Scientist: A leucine flanked by tyrosines marks this site on a cyclophilin domain containing protein from Pantoea.

The target sequence: MKDMLPILTSGTARRQYIFSITVAVLITATSSPGAASAAVTSAASPDAPATSETRMINMQIDHQSFTLIPAENAASRALINKLPLSVEMHELNGNEKYVDLAFSLPVGPVVTGTIHAGDVMLYGNNTLVLFYKSFHTAYRYTRIGRIDAPEALENHESMKADQRDVVTAVRVAFTT

The starting minibinder: DEPRISREEGMALVRQAFRLRAELAAAGFTPEQINELTKPFNDAMRELAHEYPADFERLRRAQ

How do they meet?

Colleague: Every structure and outcome here is predicted, and none is measured. The binder's Arg46 and Ala49, on helix 2, and Phe56, on helix 3, gather around that leucine, target Leu92.

Scientist: I'm tempted to drop the variant with serine in place of Asn35, tryptophan in place of His50 and methionine in place of Glu51. Would I miss a better binder?

Colleague: No, drop it; predicted binding declines. His50 rests against target Tyr123, and the other two, also on helix 2, only graze the target. The variant has no reliable placement, so the cause is unclear.

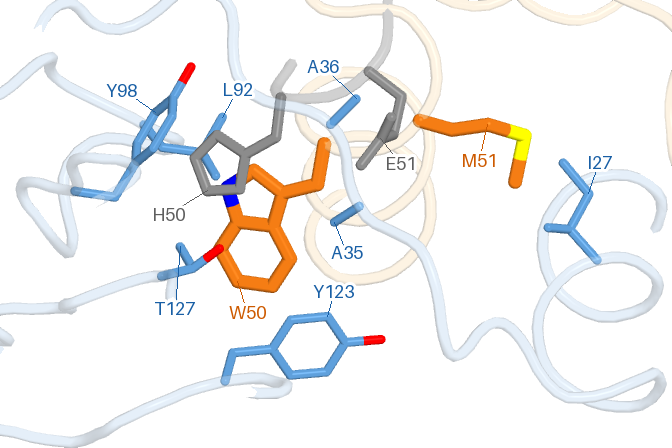
Tryptophan in place of His50 and methionine in place of Glu51, old side chains gray and new orange, with target Leu92, Tyr98 and Tyr123 in blue. Here and below, any dashes link polar atoms that lie close in one sampled model; only those that persist from model to model count as bonds in the text.

Scientist: Evaluate histidine in place of Pro31, threonine in place of Asn35 and tyrosine in place of Arg46: better, worse or equivalent?

Colleague: Far worse, as modelled. Pro31 lies against target Ala161 and Gln163, and Arg46 forms a salt bridge with target Glu96. No dependable complex emerges, perhaps because tyrosine lacks that positive charge.

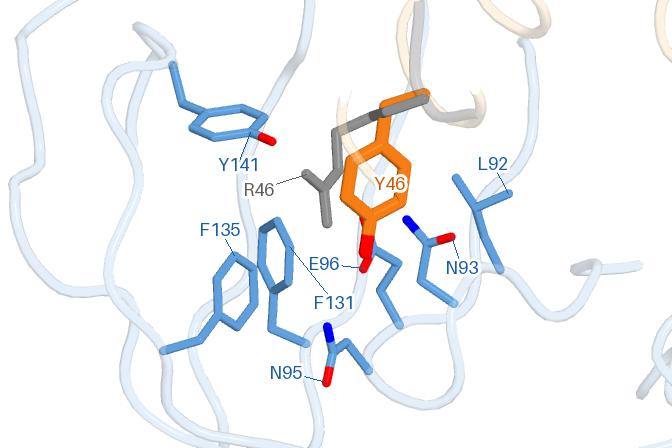
Tyrosine in place of Arg46, overlaid on the earlier pose, with target Leu92, Glu96 and Phe135.

Scientist: What's your best estimate for tyrosine in place of Leu13, valine in place of Pro40 and asparagine in place of Asp43: is binding strengthened, weakened or preserved?

Colleague: Greatly weakened, by this estimate. Only Asp43 brushes the target, at Tyr139, and the variant's position is uncertain. The contacts don't explain the loss.

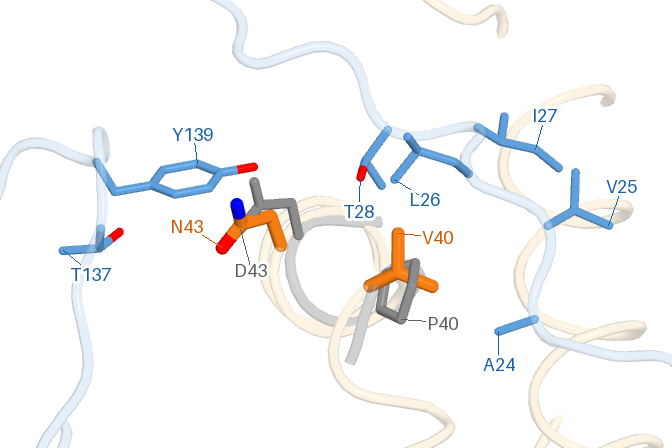
Asparagine in place of Asp43 and valine in place of Pro40, overlaid on the earlier pose, with target Thr137 and Tyr139.

Scientist: Would I miss a better binder by dropping arginine in place of Glu23, aspartate in place of Met45 and leucine in place of Ala49?

Colleague: Yes, keep it; predicted binding improves, making this the current lead. Leu49 extends the alanine's contact with target Leu92 to Tyr98. Asp45 hydrogen bonds to target Gln163, whereas methionine only skimmed the surface. Position 23, on helix 1, stays unengaged. The binder shifts, bringing Arg21 onto target Gln163 and Glu57 onto target Tyr98. No single replacement can take the credit.

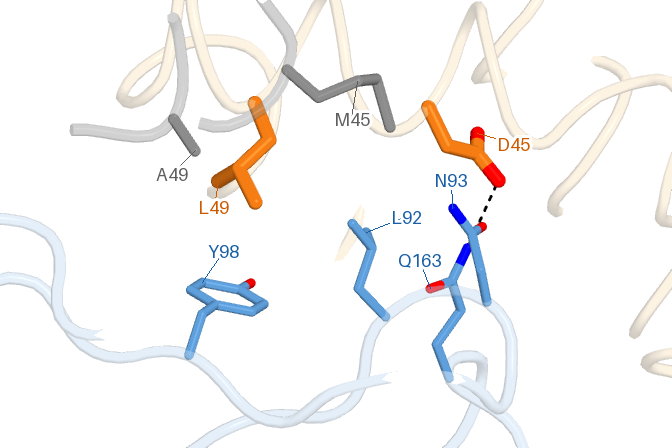
Leucine in place of Ala49 and aspartate in place of Met45, with target Leu92, Tyr98 and Gln163.

Scientist: Better, worse or equivalent: glutamate in place of Arg23, methionine in place of Asp45 and phenylalanine in place of His50?

Colleague: Far worse in the prediction, with no convincing placement. In the current lead, Asp45 hydrogen bonds to target Gln163 and His50 to target Tyr141. Nonpolar side chains would forfeit both bonds, which this arrangement may need.

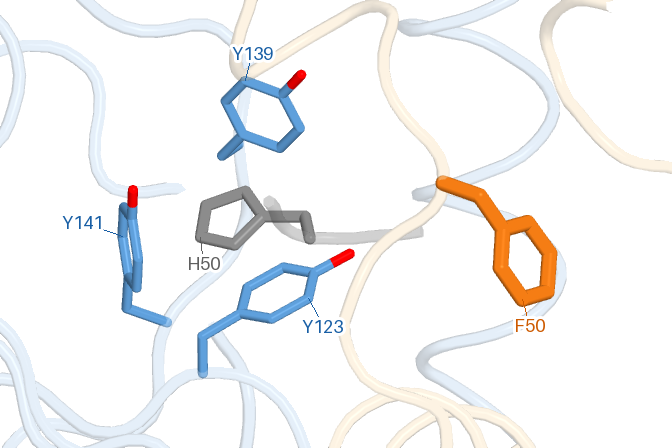
Phenylalanine in place of His50, overlaid on the earlier pose, with target Tyr123, Tyr139 and Tyr141.

Scientist: Do lysine in place of Arg4, valine in place of Ile5 and tyrosine in place of Arg60 strengthen, weaken or preserve binding?

Colleague: They weaken it sharply, by this estimate. Loop residues Arg4 and Ile5 make little or no contact, while Arg60, on helix 3, leans on target His90. Disturbing that could matter, but the new arrangement is uncertain.

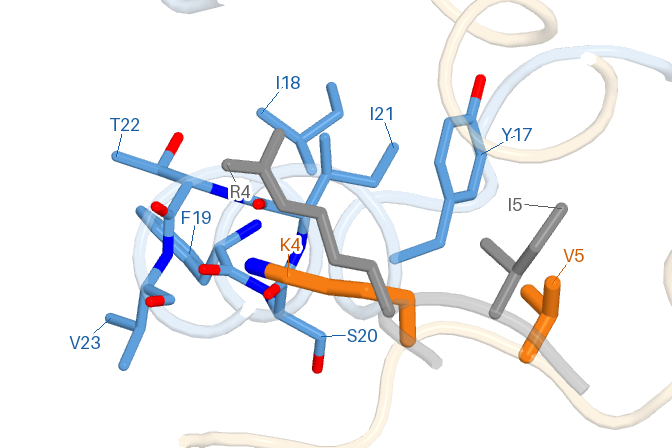
Lysine in place of Arg4 and valine in place of Ile5, overlaid on the earlier pose, with target Thr22 and Val23.

Scientist: Suppose I discard tyrosine in place of Leu37, isoleucine in place of Thr38 and tyrosine in place of Glu47. Am I losing a better binder?

Colleague: No, predicted binding falls steeply. Of these helix 2 residues, only Glu47 engages firmly, hydrogen bonding to target Tyr139. Losing its carboxylate may be why no trustworthy complex appears.

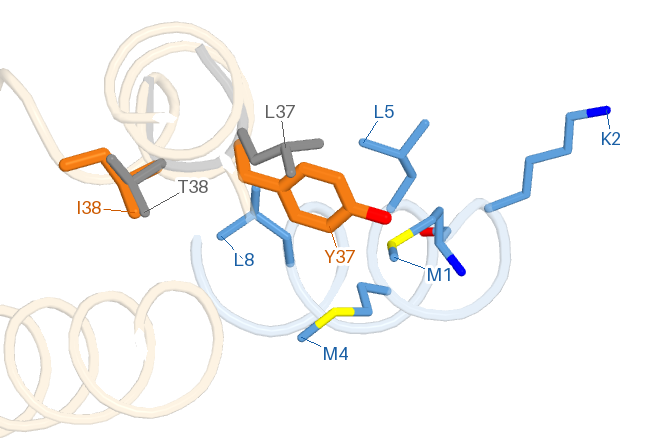
Tyrosine in place of Leu37 and isoleucine in place of Thr38, overlaid on the earlier pose, with target Leu5 and Leu8.

Scientist: Evaluate aspartate in place of Glu32, alanine in place of Leu49 and phenylalanine in place of His50.

Colleague: A better binder, as predicted, and now the current lead. His50 sat among target Tyr123, Tyr139 and Tyr141; after a shift, Phe50 nestles against target Leu92, Tyr98, Tyr123, Thr127 and Val129, a largely hydrophobic patch suited to a nonpolar ring. Ala49 keeps target Leu92, but it and Glu57 lose target Tyr98. Glu51 gains target Tyr123, and position 32 stays uninvolved. Since phenylalanine fares badly alongside Leu49, I infer that alanine leaves it room, though other residues differ too.

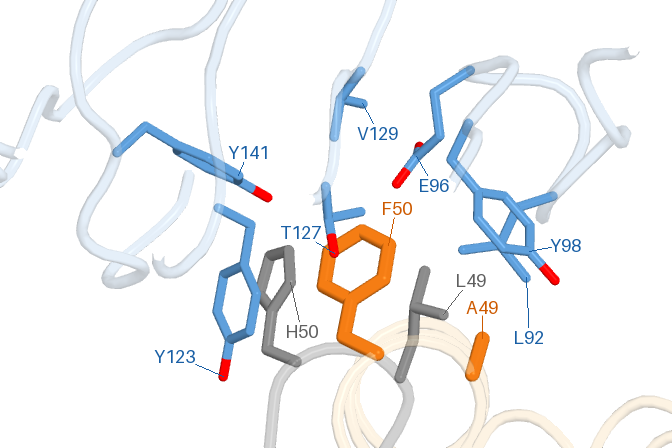
Phenylalanine in place of His50 and alanine in place of Leu49, with target Leu92, Tyr98, Tyr123 and Val129.

Scientist: What's your estimate for leucine in place of Arg4, tryptophan in place of Arg21 and aspartate in place of Asn42?

Colleague: Much weaker predicted binding, without a clear placement. Both arginines only graze the target, but Asn42, on helix 2, lies against target Asn93 with a backbone hydrogen bond. A negative charge may be unwelcome there.

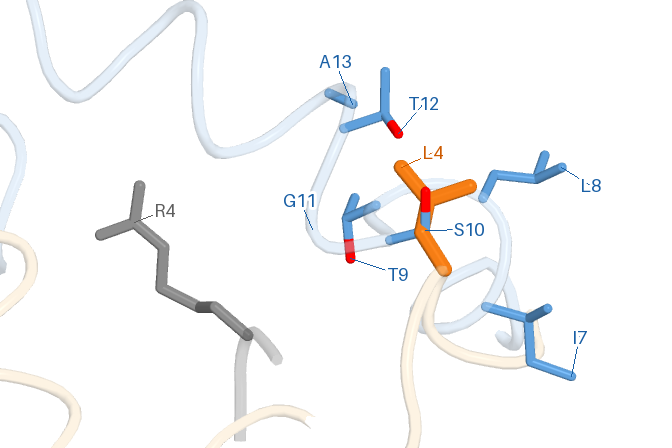
Leucine in place of Arg4, overlaid on the earlier pose, with target Ile7, Leu8 and Thr9.

Scientist: I'm tempted to skip glutamate in place of Ala25, lysine in place of Asn35 and valine in place of Glu51. Would I miss anything?

Colleague: No, computed binding drops heavily, and the variant cannot be placed reliably. Ala25 and Asn35 are peripheral, whereas Glu51 hydrogen bonds to target Tyr123. Valine's side chain can't, which may contribute.

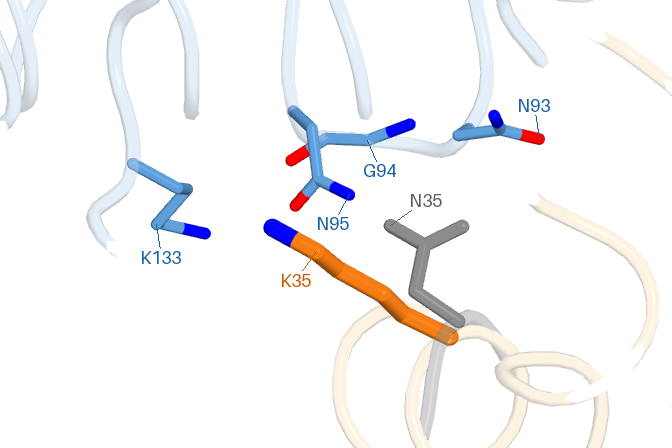
Lysine in place of Asn35, overlaid on the earlier pose, with target Asn93 and Gly94.

Scientist: Better, worse or equivalent: asparagine in place of Glu2, serine in place of Asp43 and isoleucine in place of Arg46?

Colleague: Far worse, as computed, with no dependable structure. Glu2 is marginal, but Asp43 now engages target Tyr139, and Arg46 spans target Leu92, Phe135 and Tyr139 while pairing with Glu96. Isoleucine's shorter reach and missing charge are plausible causes.

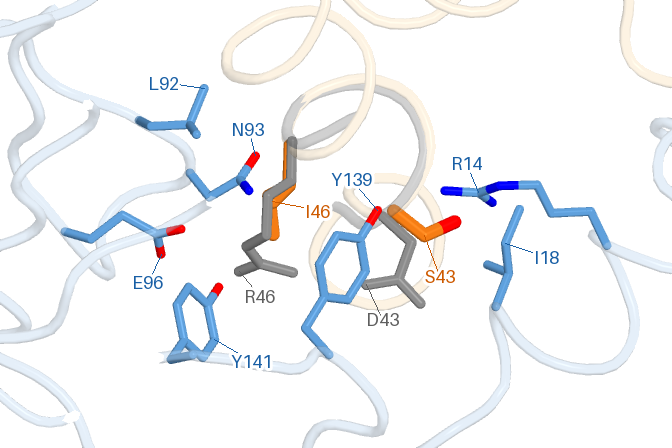
Isoleucine in place of Arg46 and serine in place of Asp43, overlaid on the earlier pose, with target Leu92, Glu96 and Tyr139.

Scientist: Would aspartate in place of Asn42, methionine in place of Asp45 and histidine in place of Phe50 strengthen, weaken or preserve binding?

Colleague: Weaken it greatly, by this estimate. The binder shifts, yet positions 42 and 45 keep their contacts. His50 retains target Tyr98 and Tyr123 but loses Leu92, Thr127 and Val129, suggesting the smaller, polar ring fills this patch poorly.

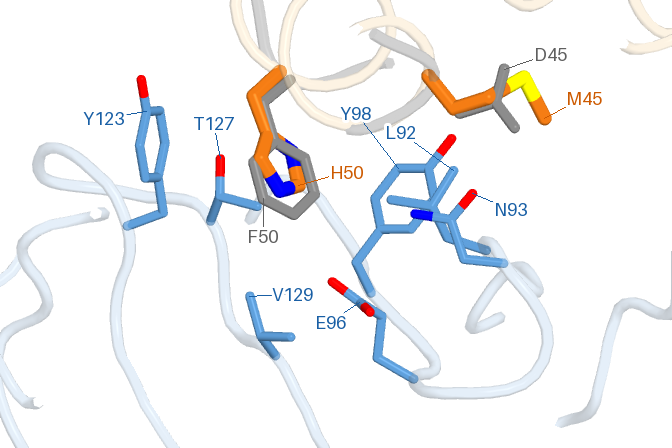
Histidine in place of Phe50 and methionine in place of Asp45, with target Leu92, Tyr98, Tyr123 and Val129.

Scientist: Would dropping methionine in place of Pro40, phenylalanine in place of Arg46 and methionine in place of Ala49 cost me a better binder?

Colleague: No, expected binding is far poorer, and the placement doubtful. Pro40 has no lasting contact. Phenylalanine cannot form the salt bridge to target Glu96, and Met49 might crowd target Leu92 where alanine fits.

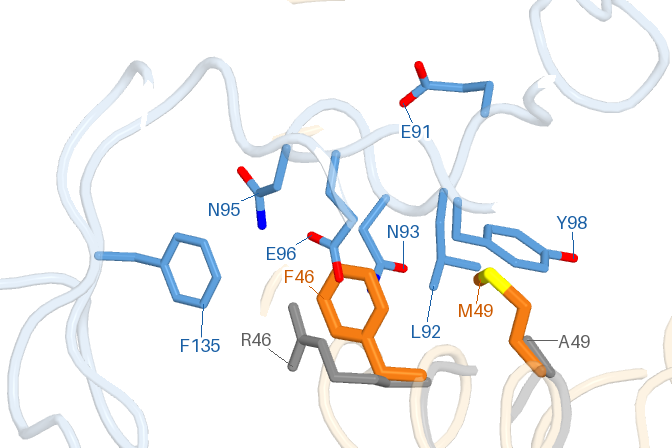
Phenylalanine in place of Arg46 and methionine in place of Ala49, overlaid on the earlier pose, with target Leu92, Glu96 and Tyr98.

Scientist: Evaluate leucine in place of Ala49, histidine in place of Phe50 and aspartate in place of Glu51.

Colleague: Far worse in this round's prediction, with no credible complex. The original three cover the patch around target Leu92 and Tyr123. Leu49 and His50 coexist in an earlier lead, so besides losing Phe50, shortening Glu51's reach to target Tyr123 may hurt.

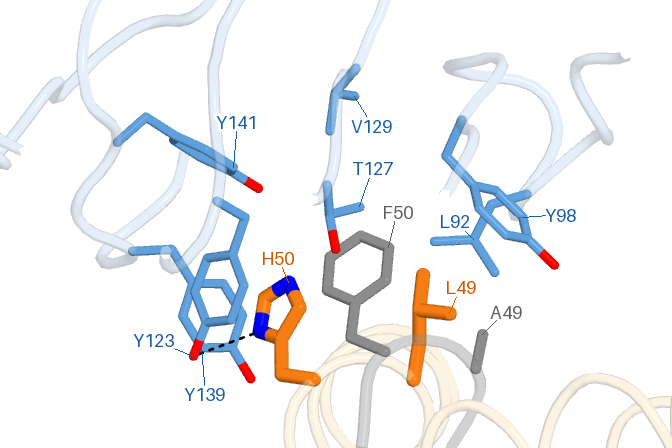
Histidine in place of Phe50 and leucine in place of Ala49, with target Leu92, Tyr98 and Tyr123.

Scientist: Your best estimate for serine in place of Phe18, valine in place of Arg46 and leucine in place of Phe50?

Colleague: Modelled binding weakens severely. Phe18, on helix 1, makes no sustained target contact. The new geometry is uncertain, but losing both the charge facing target Glu96 and the ring against target Tyr98 and Tyr123 probably matters.

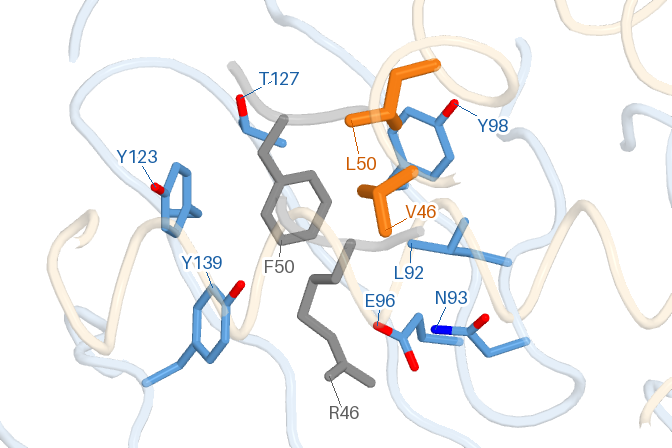
Leucine in place of Phe50 and valine in place of Arg46, overlaid on the earlier pose, with target Glu96, Tyr98 and Tyr123.

Scientist: If I omit leucine in place of Asn42, isoleucine in place of Glu47 and serine in place of Arg60, do I miss a better binder?

Colleague: No, predicted binding declines sharply, leaving no clear arrangement. Arg60 is now peripheral, but Asn42 and Glu47 hydrogen bond to target Asn93 and Tyr139, respectively. Those loop residues may prefer polar partners.

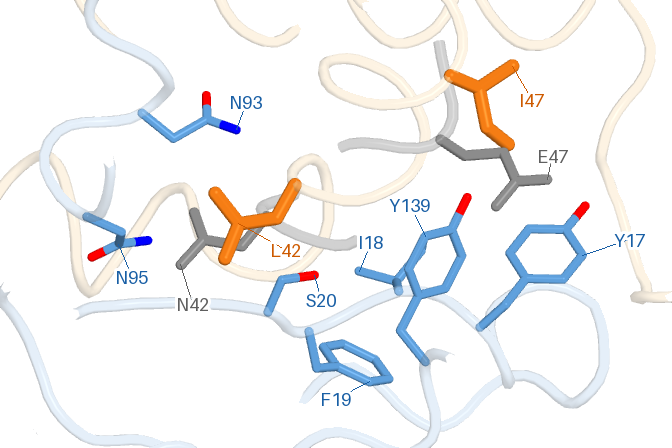
Leucine in place of Asn42 and isoleucine in place of Glu47, with target Asn93 and Tyr139.

Scientist: Better, worse or equivalent: arginine in place of Glu2, leucine in place of Gln16 and methionine in place of Asp45?

Colleague: Better, as modelled, so it becomes the current lead. Loop position 2 loses its faint touch on target Tyr123, position 16 on helix 1 stays unengaged, and Met45 skims target Leu92 and Asn93 as aspartate did. The binder shifts, but these contacts don't explain the gain.

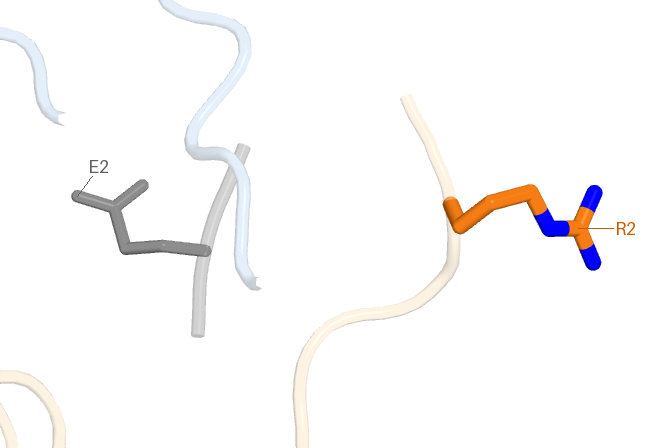
Arginine in place of Glu2, with the old binder overlaid on the new pose and no target residue close enough to draw.

Scientist: Which design comes out best overall?

Colleague: That one, predicted to bind far better than the start. It carries Arg2, Leu16, Arg23, Asp32 and Phe50.

Its sequence: DRPRISREEGMALVRLAFRLRARLAAAGFTPDQINELTKPFNDAMRELAFEYPADFERLRRAQ

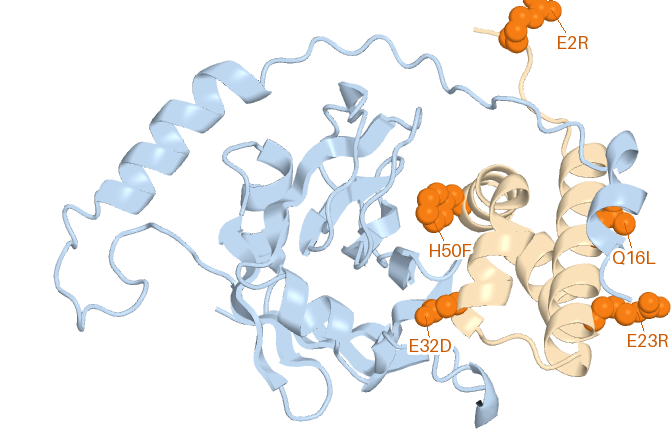
The final complex, target pale blue and binder pale orange, with side chains that differ from the start as orange spheres.

Scientist: So what does this target want from a binder?

Colleague: The predictions favor an interface carried by helix 2. At its center, they favor phenylalanine at 50 against target Leu92, Tyr98 and Tyr123, a small alanine at 49, and arginine at 46 pairing with target Glu96. Polar partners surround these: Asn42 for target Asn93, Asp43 and Glu47 for target Tyr139, and Glu51 for target Tyr123. Pro31 and Phe56 add packing.

They argue against uncharged residues at 46, bulk at 49 beside Phe50, and hydrophobic replacements at 42, 47 or 51. Every round changes several residues together, so each preference remains an inference.